# Swapping residues in a nanobody against a TerB family protein

The target is a TerB family tellurite resistance protein from a Gammaproteobacteria bacterium, possibly a single domain of it.

Target sequence: MFNNIKTLFSKSDPSHTLEFEDEEIVPIAAAMVLLEVAWADHILQPEEIDLIESALIQLYGFDQIQAERVLKQAESEHKQSTGLHKFTRTLNEQLDIEEKVTLLTHLWRMNNLESASFHYEEHMIRKIADLLHLRHSEFIRAKLAAKQYQQP

Starting nanobody: QVQLVESGGGLVQPGGSLRLSCAASGSIFSLHTKGWYRQAPGKQRELVAHIYPGGGTKYADSVKGRFTISRDNAKNTVYLQMNSLKPEDTAVYYCNEEQWPGYTYRARNAKVETSWGQGTQVTVSS

Co-folded model of the target and the binder:
Amino acid sequence: MFNNIKTLFSKSDPSHTLEFEDEEIVPIAAAMVLLEVAWADHILQPEEIDLIESALIQLYGFDQIQAERVLKQAESEHKQSTGLHKFTRTLNEQLDIEEKVTLLTHLWRMNNLESASFHYEEHMIRKIADLLHLRHSEFIRAKLAAKQYQQP
Amino acid sequence: QVQLVESGGGLVQPGGSLRLSCAASGSIFSLHTKGWYRQAPGKQRELVAHIYPGGGTKYADSVKGRFTISRDNAKNTVYLQMNSLKPEDTAVYYCNEEQWPGYTYRARNAKVETSWGQGTQVTVSS
């Protein structure tokens, strides 16, 4: 167990953490990354909440209730100004490079939706890639994968 | 078209181990949840394990601590390491891939598409 995970587990005291299991630690960290990009310079829109929930469902196989719970916890952490570094450290410790590329691919997929009323700045997606220690080639690979994965 | 081919099944004594493999073809990227399910005669197919594209795993309670799902993206292959096998683990084991049709503003309305392999028999008996 790492020091950042201990901080997460201190919020996991029996009365507070009964809603979150060990298998939710990575999804919460991923939700924090998605929220950081979504909240960059704008108020979070309801359709952004739906898209982030859809990303969590696709990334982790959640049902709707689980996705809502994980996102609500991540929103709470974000409002408390917990800082992103604890969560990116968790992702770096728990995920391999391909899993990180997959997370970045979902950020690009959300950014590529023509019907969305929002647009993420590329520099925010780059910030996340840097925090995940991804090379420029891996950043580009995620961007290209998002284009290939889009449904006709 | 995704194709999934399982292998590694067989007959094993209680307490033994087996490693199942699932080779995927026709997929460009491993962006989808991979899983193992099993079906005993006369029973419904049940989840054994998932491995998520975003990281992490989930196990049925009956196999937790005994089975381990893993993947090798370079070979586009998913594995199920089965240790401490019991007679009740006897079943046909199926590999699957859950593919979402794309993003939707209403996640509850998304229809996941599932691809299945042909299955591999695991028999645990003396």
């Amino acid at each position: 167990m790492f020091n950042n995970i201990k901080t997460l587990f201190s919020k996991s005291d029996p009365s507070h953490t009964l809603e979150f299991e060990d298998e939710e630690i990575v999804p919460i960290a991923a939700a924090m990354v998605l929220l950081e990009v979504a909240w960059a310079d704008h108020i979070l829109q309801p359709e952004e909440i739906d898209l982030i929930e859809s990303a969590l469902i696709q990334l982790y196989g959640f049902d709707q209730i689980q996705a809502e719970r994980v996102l609500k916890q991540a929103e709470s952490e974000h409002k408390q100004s917990t800082g992103l570094h604890k969560f990116t450290r968790t992702l770096n410790e728990q995920l391999d490079i391909e899993e990180k590329v997959t997370l970045l691919t979902h950020l690009w997929r959300m950014n590529n939706l023509e019907s969305a009323s929002f647009h993420y700045e590329e520099h925010m997606i780059r910030k996340i890639a840097d925090l995940l220690h991804l090379r420029h080639s891996e950043f580009i690979r995620a961007k290209l994968a998002a284009k290939q994965y889009q449904q006709p | 078209q995704v194709q999934l081919v399982e292998s590694g099944g067989g007959l094993v004594q209680p307490g033994g181990s087996l490693r199942l493999s699932c080779a995927a073809s026709g997929s460009i990227f491993s962006l989808h949840t991979k899983g193992w399910y099993r079906q005993a005669p006369g029973k419904q197919r049940e989840l054994v394990a998932h491995i998520y594209p975003g990281g992490g795993t989930k196990y049925a309670d009956s196999v937790k601590g005994r089975f381990t799902i893993s993947r090798d993206n370079a070979k586009n292959t998913v594995y199920l390491q089965m240790n401490s096998l019991k007679p009740e683990d006897t079943a046909v084991y199926y590999c699957n891939e859950e593919q979402w049709p794309g993003y939707t503003y209403r996640a509850r309305n998304a229809k996941v598409e599932t691809s299945w392999g042909q299955g591999t028999q695991v028999t645990v008996s003396s």

The site is mostly helical. The nanobody's CDR1 lies against target T102, T105 and Y149, CDR2 meets target L59 to G61, and CDR3 spreads over target L51 to Q58 and H106 to L113. Framework R71 forms a salt bridge with target E99.

All structures and changes in binding here are predictions, with nothing measured. Numbering is sequential along each chain, not an antibody scheme. Every swap is in the nanobody, and each mutant is built from and compared with the incumbent, the best design so far.

## 1. I28L and R106S

I28 in CDR1 only grazes target Q148, and R106 in CDR3 has no stable partner.

The mutant comes out ahead in the prediction and becomes the incumbent. L28 rests against target Q148, while S106 is still unengaged. Nanobody Y103 gives up its packing with target Q58 and a hydrogen bond to the target H106 backbone. Leucine branches farther from the backbone than isoleucine, which may improve its reach, though this pair cannot separate the swaps.

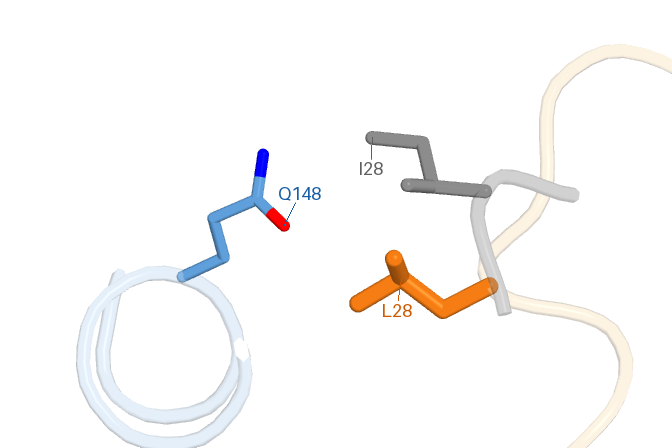
I28L beside target Q148, with the old side chain gray, the new one orange and target residues blue. Dashes in these pictures mark polar contacts in a single prediction; the text counts only contacts that most of the models share.

## 2. L28R and S30N

Both sit in CDR1, where L28 contacts target Q148 and the S30 backbone hydrogen-bonds to target T102.

Predicted affinity is lower, so the incumbent stays. R28 shifts to target Y149, N30 merely brushes target E98 and T102, and nanobody L31 loses target T105. Either swap could be loosening the loop.

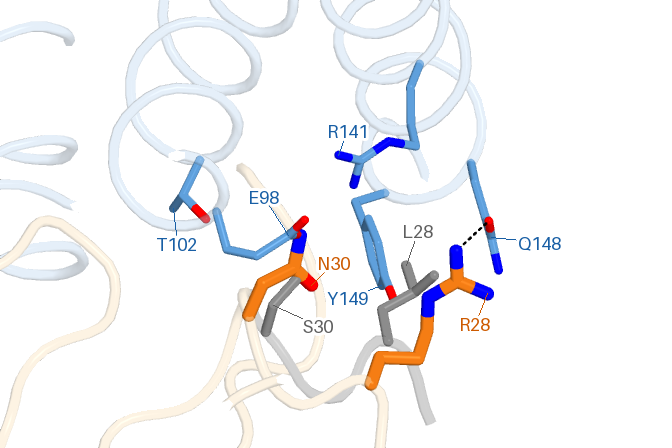
L28R and S30N with target E98, T102, R141, Q148 and Y149.

## 3. G56N and G102N

G56 in CDR2 makes no lasting contact, and G102 in CDR3 skims target R109, Y149 and Q150.

The predicted effect is positive, and both swaps carry forward. N56 lies against target Y60 and hydrogen-bonds to its backbone, while nanobody G54 loses its bond to that residue. N102 meets target Y149 and Q150, bonding to the Q150 backbone. Each amide plausibly fills space that glycine left empty.

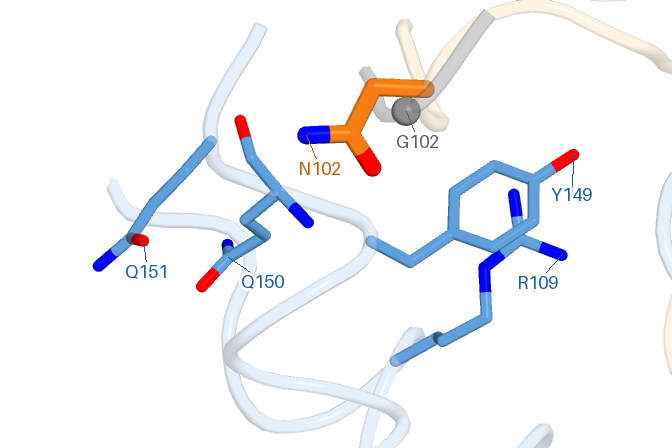
G102N with target R109, Y149, Q150 and Q151.

## 4. N56V and Y105P

N56 holds target Y60 through packing and a hydrogen bond. Y105 in CDR3 touches target E47, L51 and S115, and bonds to the backbone of S115 and A116.

Here predicted binding is weaker, and the pair is dropped. V56 still touches target Y60, and P105 retains only target E47. Neither side chain can hydrogen-bond. That loss probably outweighs the new contacts of nanobody K58 with target G61 and nanobody Y103 with target H106.

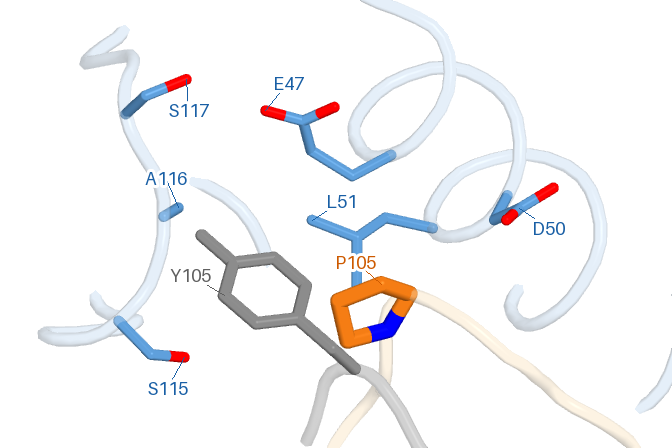
Y105P with target E47, D50, L51, S115, A116 and S117.

## 5. Q99R

Q99 in CDR3 has no persistent contact with the target.

Predicted affinity is higher with arginine, making this the incumbent. R99 finds no steady partner either, while nanobody N73 loses target E98 and nanobody Y105 loses target L51. The contacts do not explain the gain.

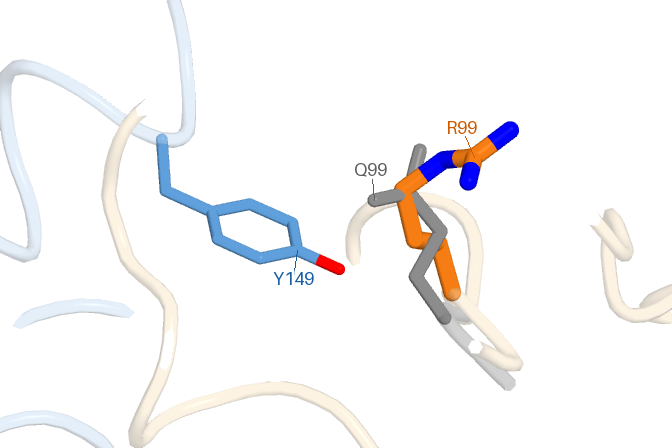
Q99R near target Y149.

## 6. L28I

In the current model, L28 lies across target A145, Q148 and Y149.

Restoring isoleucine puts the mutant behind in the prediction, so leucine stays. I28 reaches only target Q148. The two residues are equal in size and similarly hydrophobic, which points to shape as the cause. It also suggests that leucine contributed to the first mutant's gain.

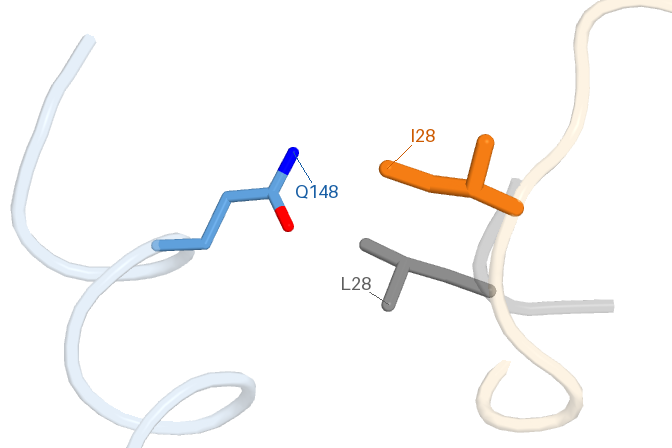
L28I beside target Q148, with the old binder laid onto the new pose.

## 7. P53K and R108L

P53 in CDR2 sits against target L59. R108 in CDR3 touches target Q64 and forms a salt bridge with target E68.

The predicted effect is strongly negative, and both are discarded. The mutant has no reliable pose from which to read contacts. Replacing a rigid, nonpolar proline with lysine could unsettle CDR2, and leucine cannot form the salt bridge, but either explanation is tentative.

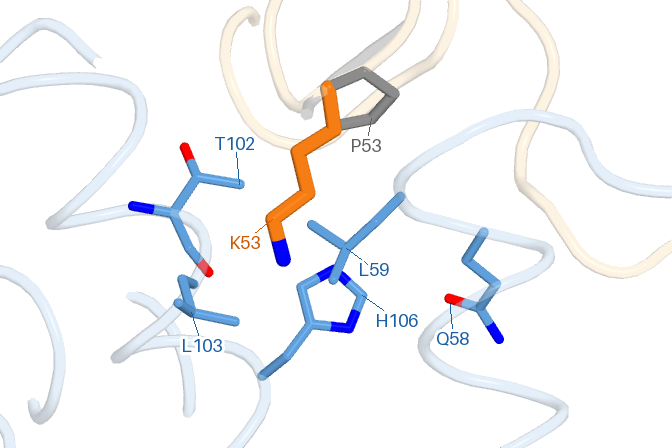
P53K laid onto the earlier design's pose, with target Q58, L59, T102, L103 and H106.

## 8. L28F and Y52I

L28 covers target A145, Q148 and Y149, while Y52 in CDR2 rests on target Y60 and G61.

Predicted binding is much weaker, leaving the incumbent in place. This complex cannot be modelled with confidence. Phenylalanine may be too bulky at 28, or isoleucine may fail to replace the flat ring at 52.

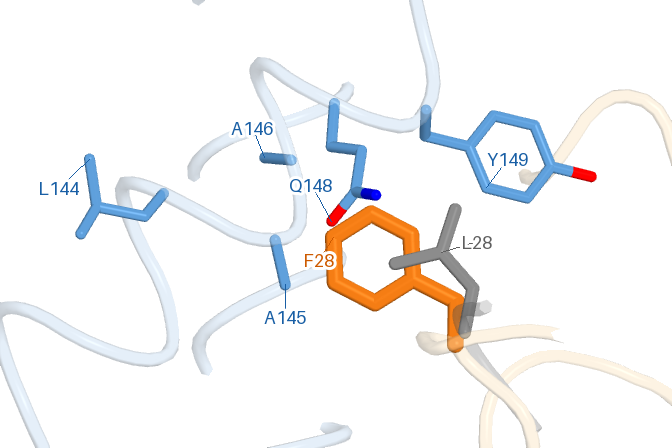
L28F laid onto the earlier design's pose, with target L144, A145, A146, Q148 and Y149.

## 9. N102A and Y103W

N102 now only brushes target R109, Y149 and Q150. Its CDR3 neighbour Y103 sits in a pocket of target L51, S54, A55, Q58, R109, M110 and L113, and hydrogen-bonds to target H106.

Predicted affinity is about the same, and the incumbent is retained. A102 lightly touches target Y149 and Q150, W103 has no stable contact, and nanobody N73 regains target E98. The contacts do not explain why so little changes, but Y103 looks less essential than its many neighbours imply.

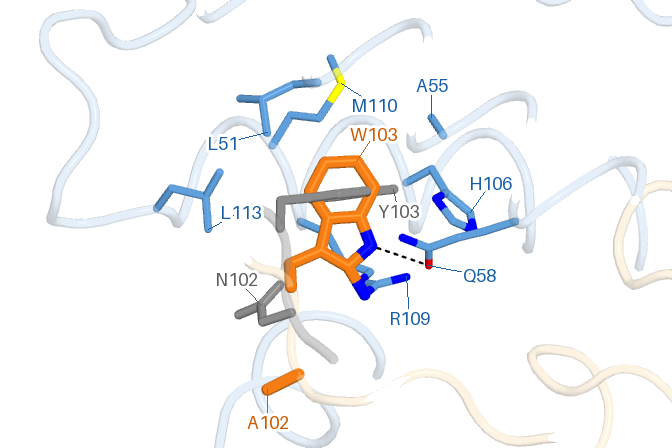
Y103W and N102A with target L51, A55, Q58, H106, R109, M110 and L113.

## 10. L28T

L28 again starts out against target A145, Q148 and Y149.

Threonine comes out behind in the prediction and is not kept. It hardly reaches target Q148, and nanobody L31 loses target T102. Like isoleucine, threonine branches next to the backbone, and it is also shorter and more polar. It probably cannot span this patch.

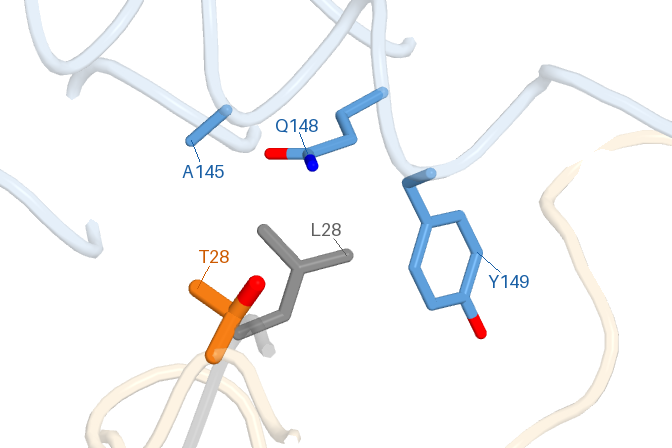
L28T with target A145, Q148 and Y149.

## 11. S27A and N56L

S27 in CDR1 grazes target Q148. N56 contacts target Y60 and bonds to its backbone.

Predicted binding is stronger, giving a new incumbent. A27 remains peripheral, while L56 trades the hydrogen bond for packing against both target P27 and Y60, nonpolar surfaces that should suit leucine.

CDR3 changes too. Nanobody N102 gains bonds to the backbone of target Y149 and Q151, Y103 leaves target L51, A55 and Q58, and Y105 picks up target L51. Leucine is the more obvious contributor, but neither swap is tested alone.

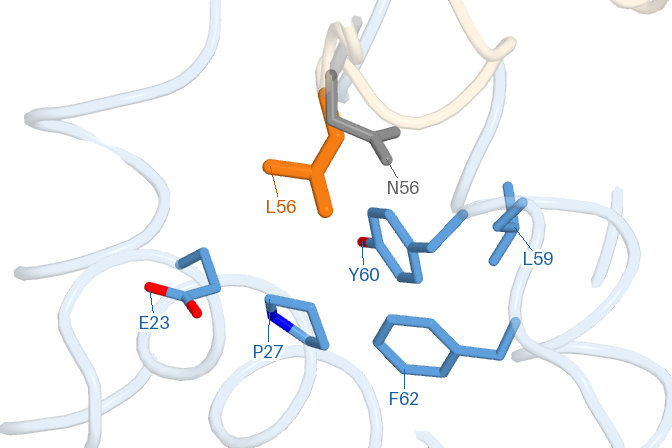
N56L with target E23, P27, L59, Y60 and F62.

## 12. W100Y

W100 in CDR3 lies on target I57 and Q58, and its backbone hydrogen-bonds to target Y149.

The predicted effect is negative, so tryptophan remains. Y100 keeps the packing but not the bond. Nanobody N102 also loses its bonds to target Y149 and Q151, and nanobody S106 loses one to target D50. The larger indole ring may position the whole loop.

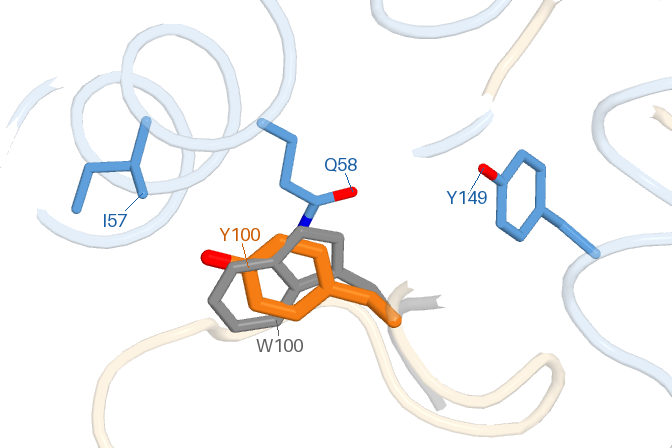
W100Y with target I57, Q58 and Y149.

## 13. L28I and L56S

L28 spans target A145, Q148 and Y149, and L56 spans target P27 and Y60.

This mutant falls far behind in the prediction and is set aside. I28 misses target Y149. S56 bonds to the target Y60 backbone but loses leucine's packing. In CDR3, Y103 moves back toward the pocket, Y105 loses target S54 and A55, and N102 loses its bond to target Q151. L28I alone cost less in an earlier background, suggesting that serine adds to the damage.

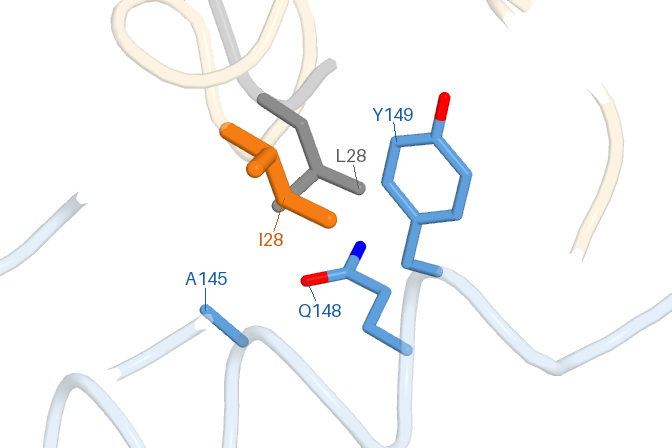
L28I with target A145, Q148 and Y149.

## 14. Y105G

In the incumbent, Y105 occupies the pocket Y103 once held, touching target L51, S54, A55, H106, R109, M110 and L113. It hydrogen-bonds to target H106 and, through its backbone, to target Q58.

Predicted affinity is much lower, and tyrosine stays. G105 holds no contact. Nanobody Y103 covers target L51, S54 and A55 instead, but N102 loses its hold on target Y149 and Q151. Removing the ring and adding flexibility probably costs both pocket filling and loop shape.

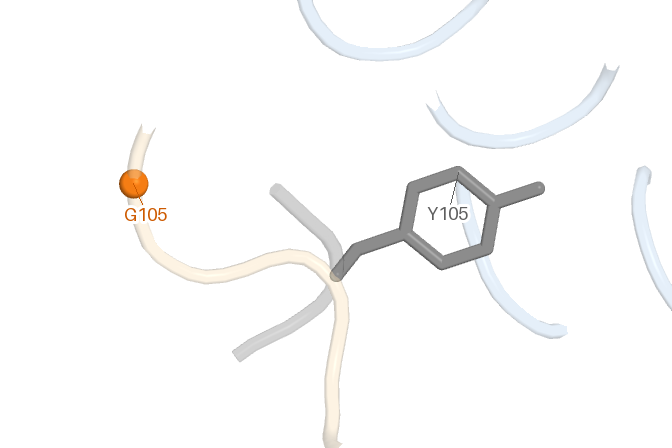
Y105G with the old binder laid onto the new pose, and no target residue close enough to draw.

## 15. L56K and W100N

L56 rests on target P27 and Y60. W100 contacts target I57 and Q58, with a backbone bond to target Y149.

Together they have a large negative predicted effect and are rejected. K56 keeps leucine's partners and also reaches target E23, bonding to its backbone. N100 makes backbone bonds to target R109 and Y149 but loses target I57. Although nanobody R99 now engages target Y149, N102 again loses Y149 and Q151. The echo of W100Y makes the missing tryptophan a likely cause, without clearing lysine.

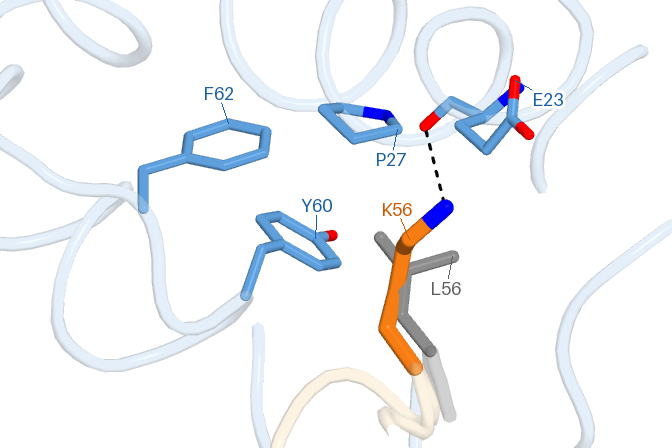
L56K with target E23, P27, Y60 and F62.

## 16. Y52F and A107Q

Y52 lies against target Y60 and G61. A107 in CDR3 touches target S54 and I57, and its backbone bonds to S54.

Predicted binding is weaker, and the incumbent stands. F52 preserves tyrosine's contacts, whereas Q107 keeps only the packing on target S54. Nanobody Y105 and S106 lose their bonds to target Q58 and D50, respectively. Glutamine may crowd the loop away from the helix, though the missing hydroxyl at 52 could also matter.

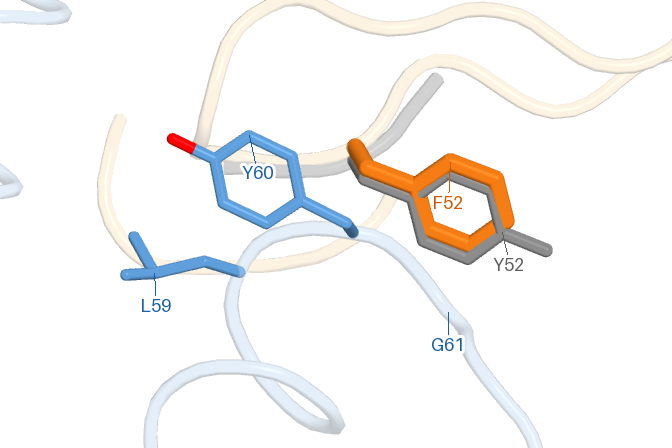
Y52F with target L59, Y60 and G61.

## What this target wants from a binder

The best design is mutant 11, carrying S27A, I28L, G56L, Q99R, G102N and R106S. Its predicted binding is much stronger than the start's, and its interface is modelled confidently.

Final nanobody: QVQLVESGGGLVQPGGSLRLSCAASGALFSLHTKGWYRQAPGKQRELVAHIYPGGLTKYADSVKGRFTISRDNAKNTVYLQMNSLKPEDTAVYYCNEERWPNYTYSARNAKVETSWGQGTQVTVSS

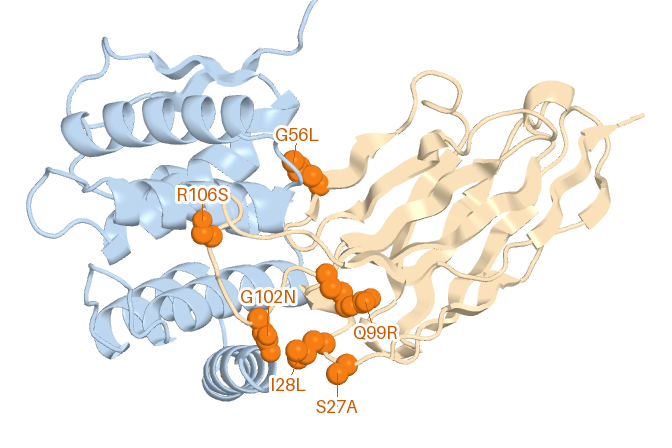
The final complex, with the target pale blue, the binder pale orange and side chains that differ from the start as orange spheres.

Single swaps give the clearest guidance. The predictions favor leucine at nanobody position 28, across target A145, Q148 and Y149, and tryptophan at 100, on target I57 and Q58. They favor tyrosine at 105, filling the pocket between target L51 and M110 and bonding to H106. Arginine at 99 is also preferred, for no visible reason.

With less certainty, they favor leucine at 56 against target P27 and Y60, asparagine at 102 for the target backbone from Y149 to Q151, and a small residue at 107. They also support keeping nanobody Y52 and P53 against target L59 to G61. Around this core, the final model pairs nanobody S106 and R108 with target D50, and nanobody R71 with target E99.

The predictions argue against isoleucine or threonine at 28, smaller side chains at 100, and stripping the ring from 105. New polar contacts do not rescue the mutants that give up this packing.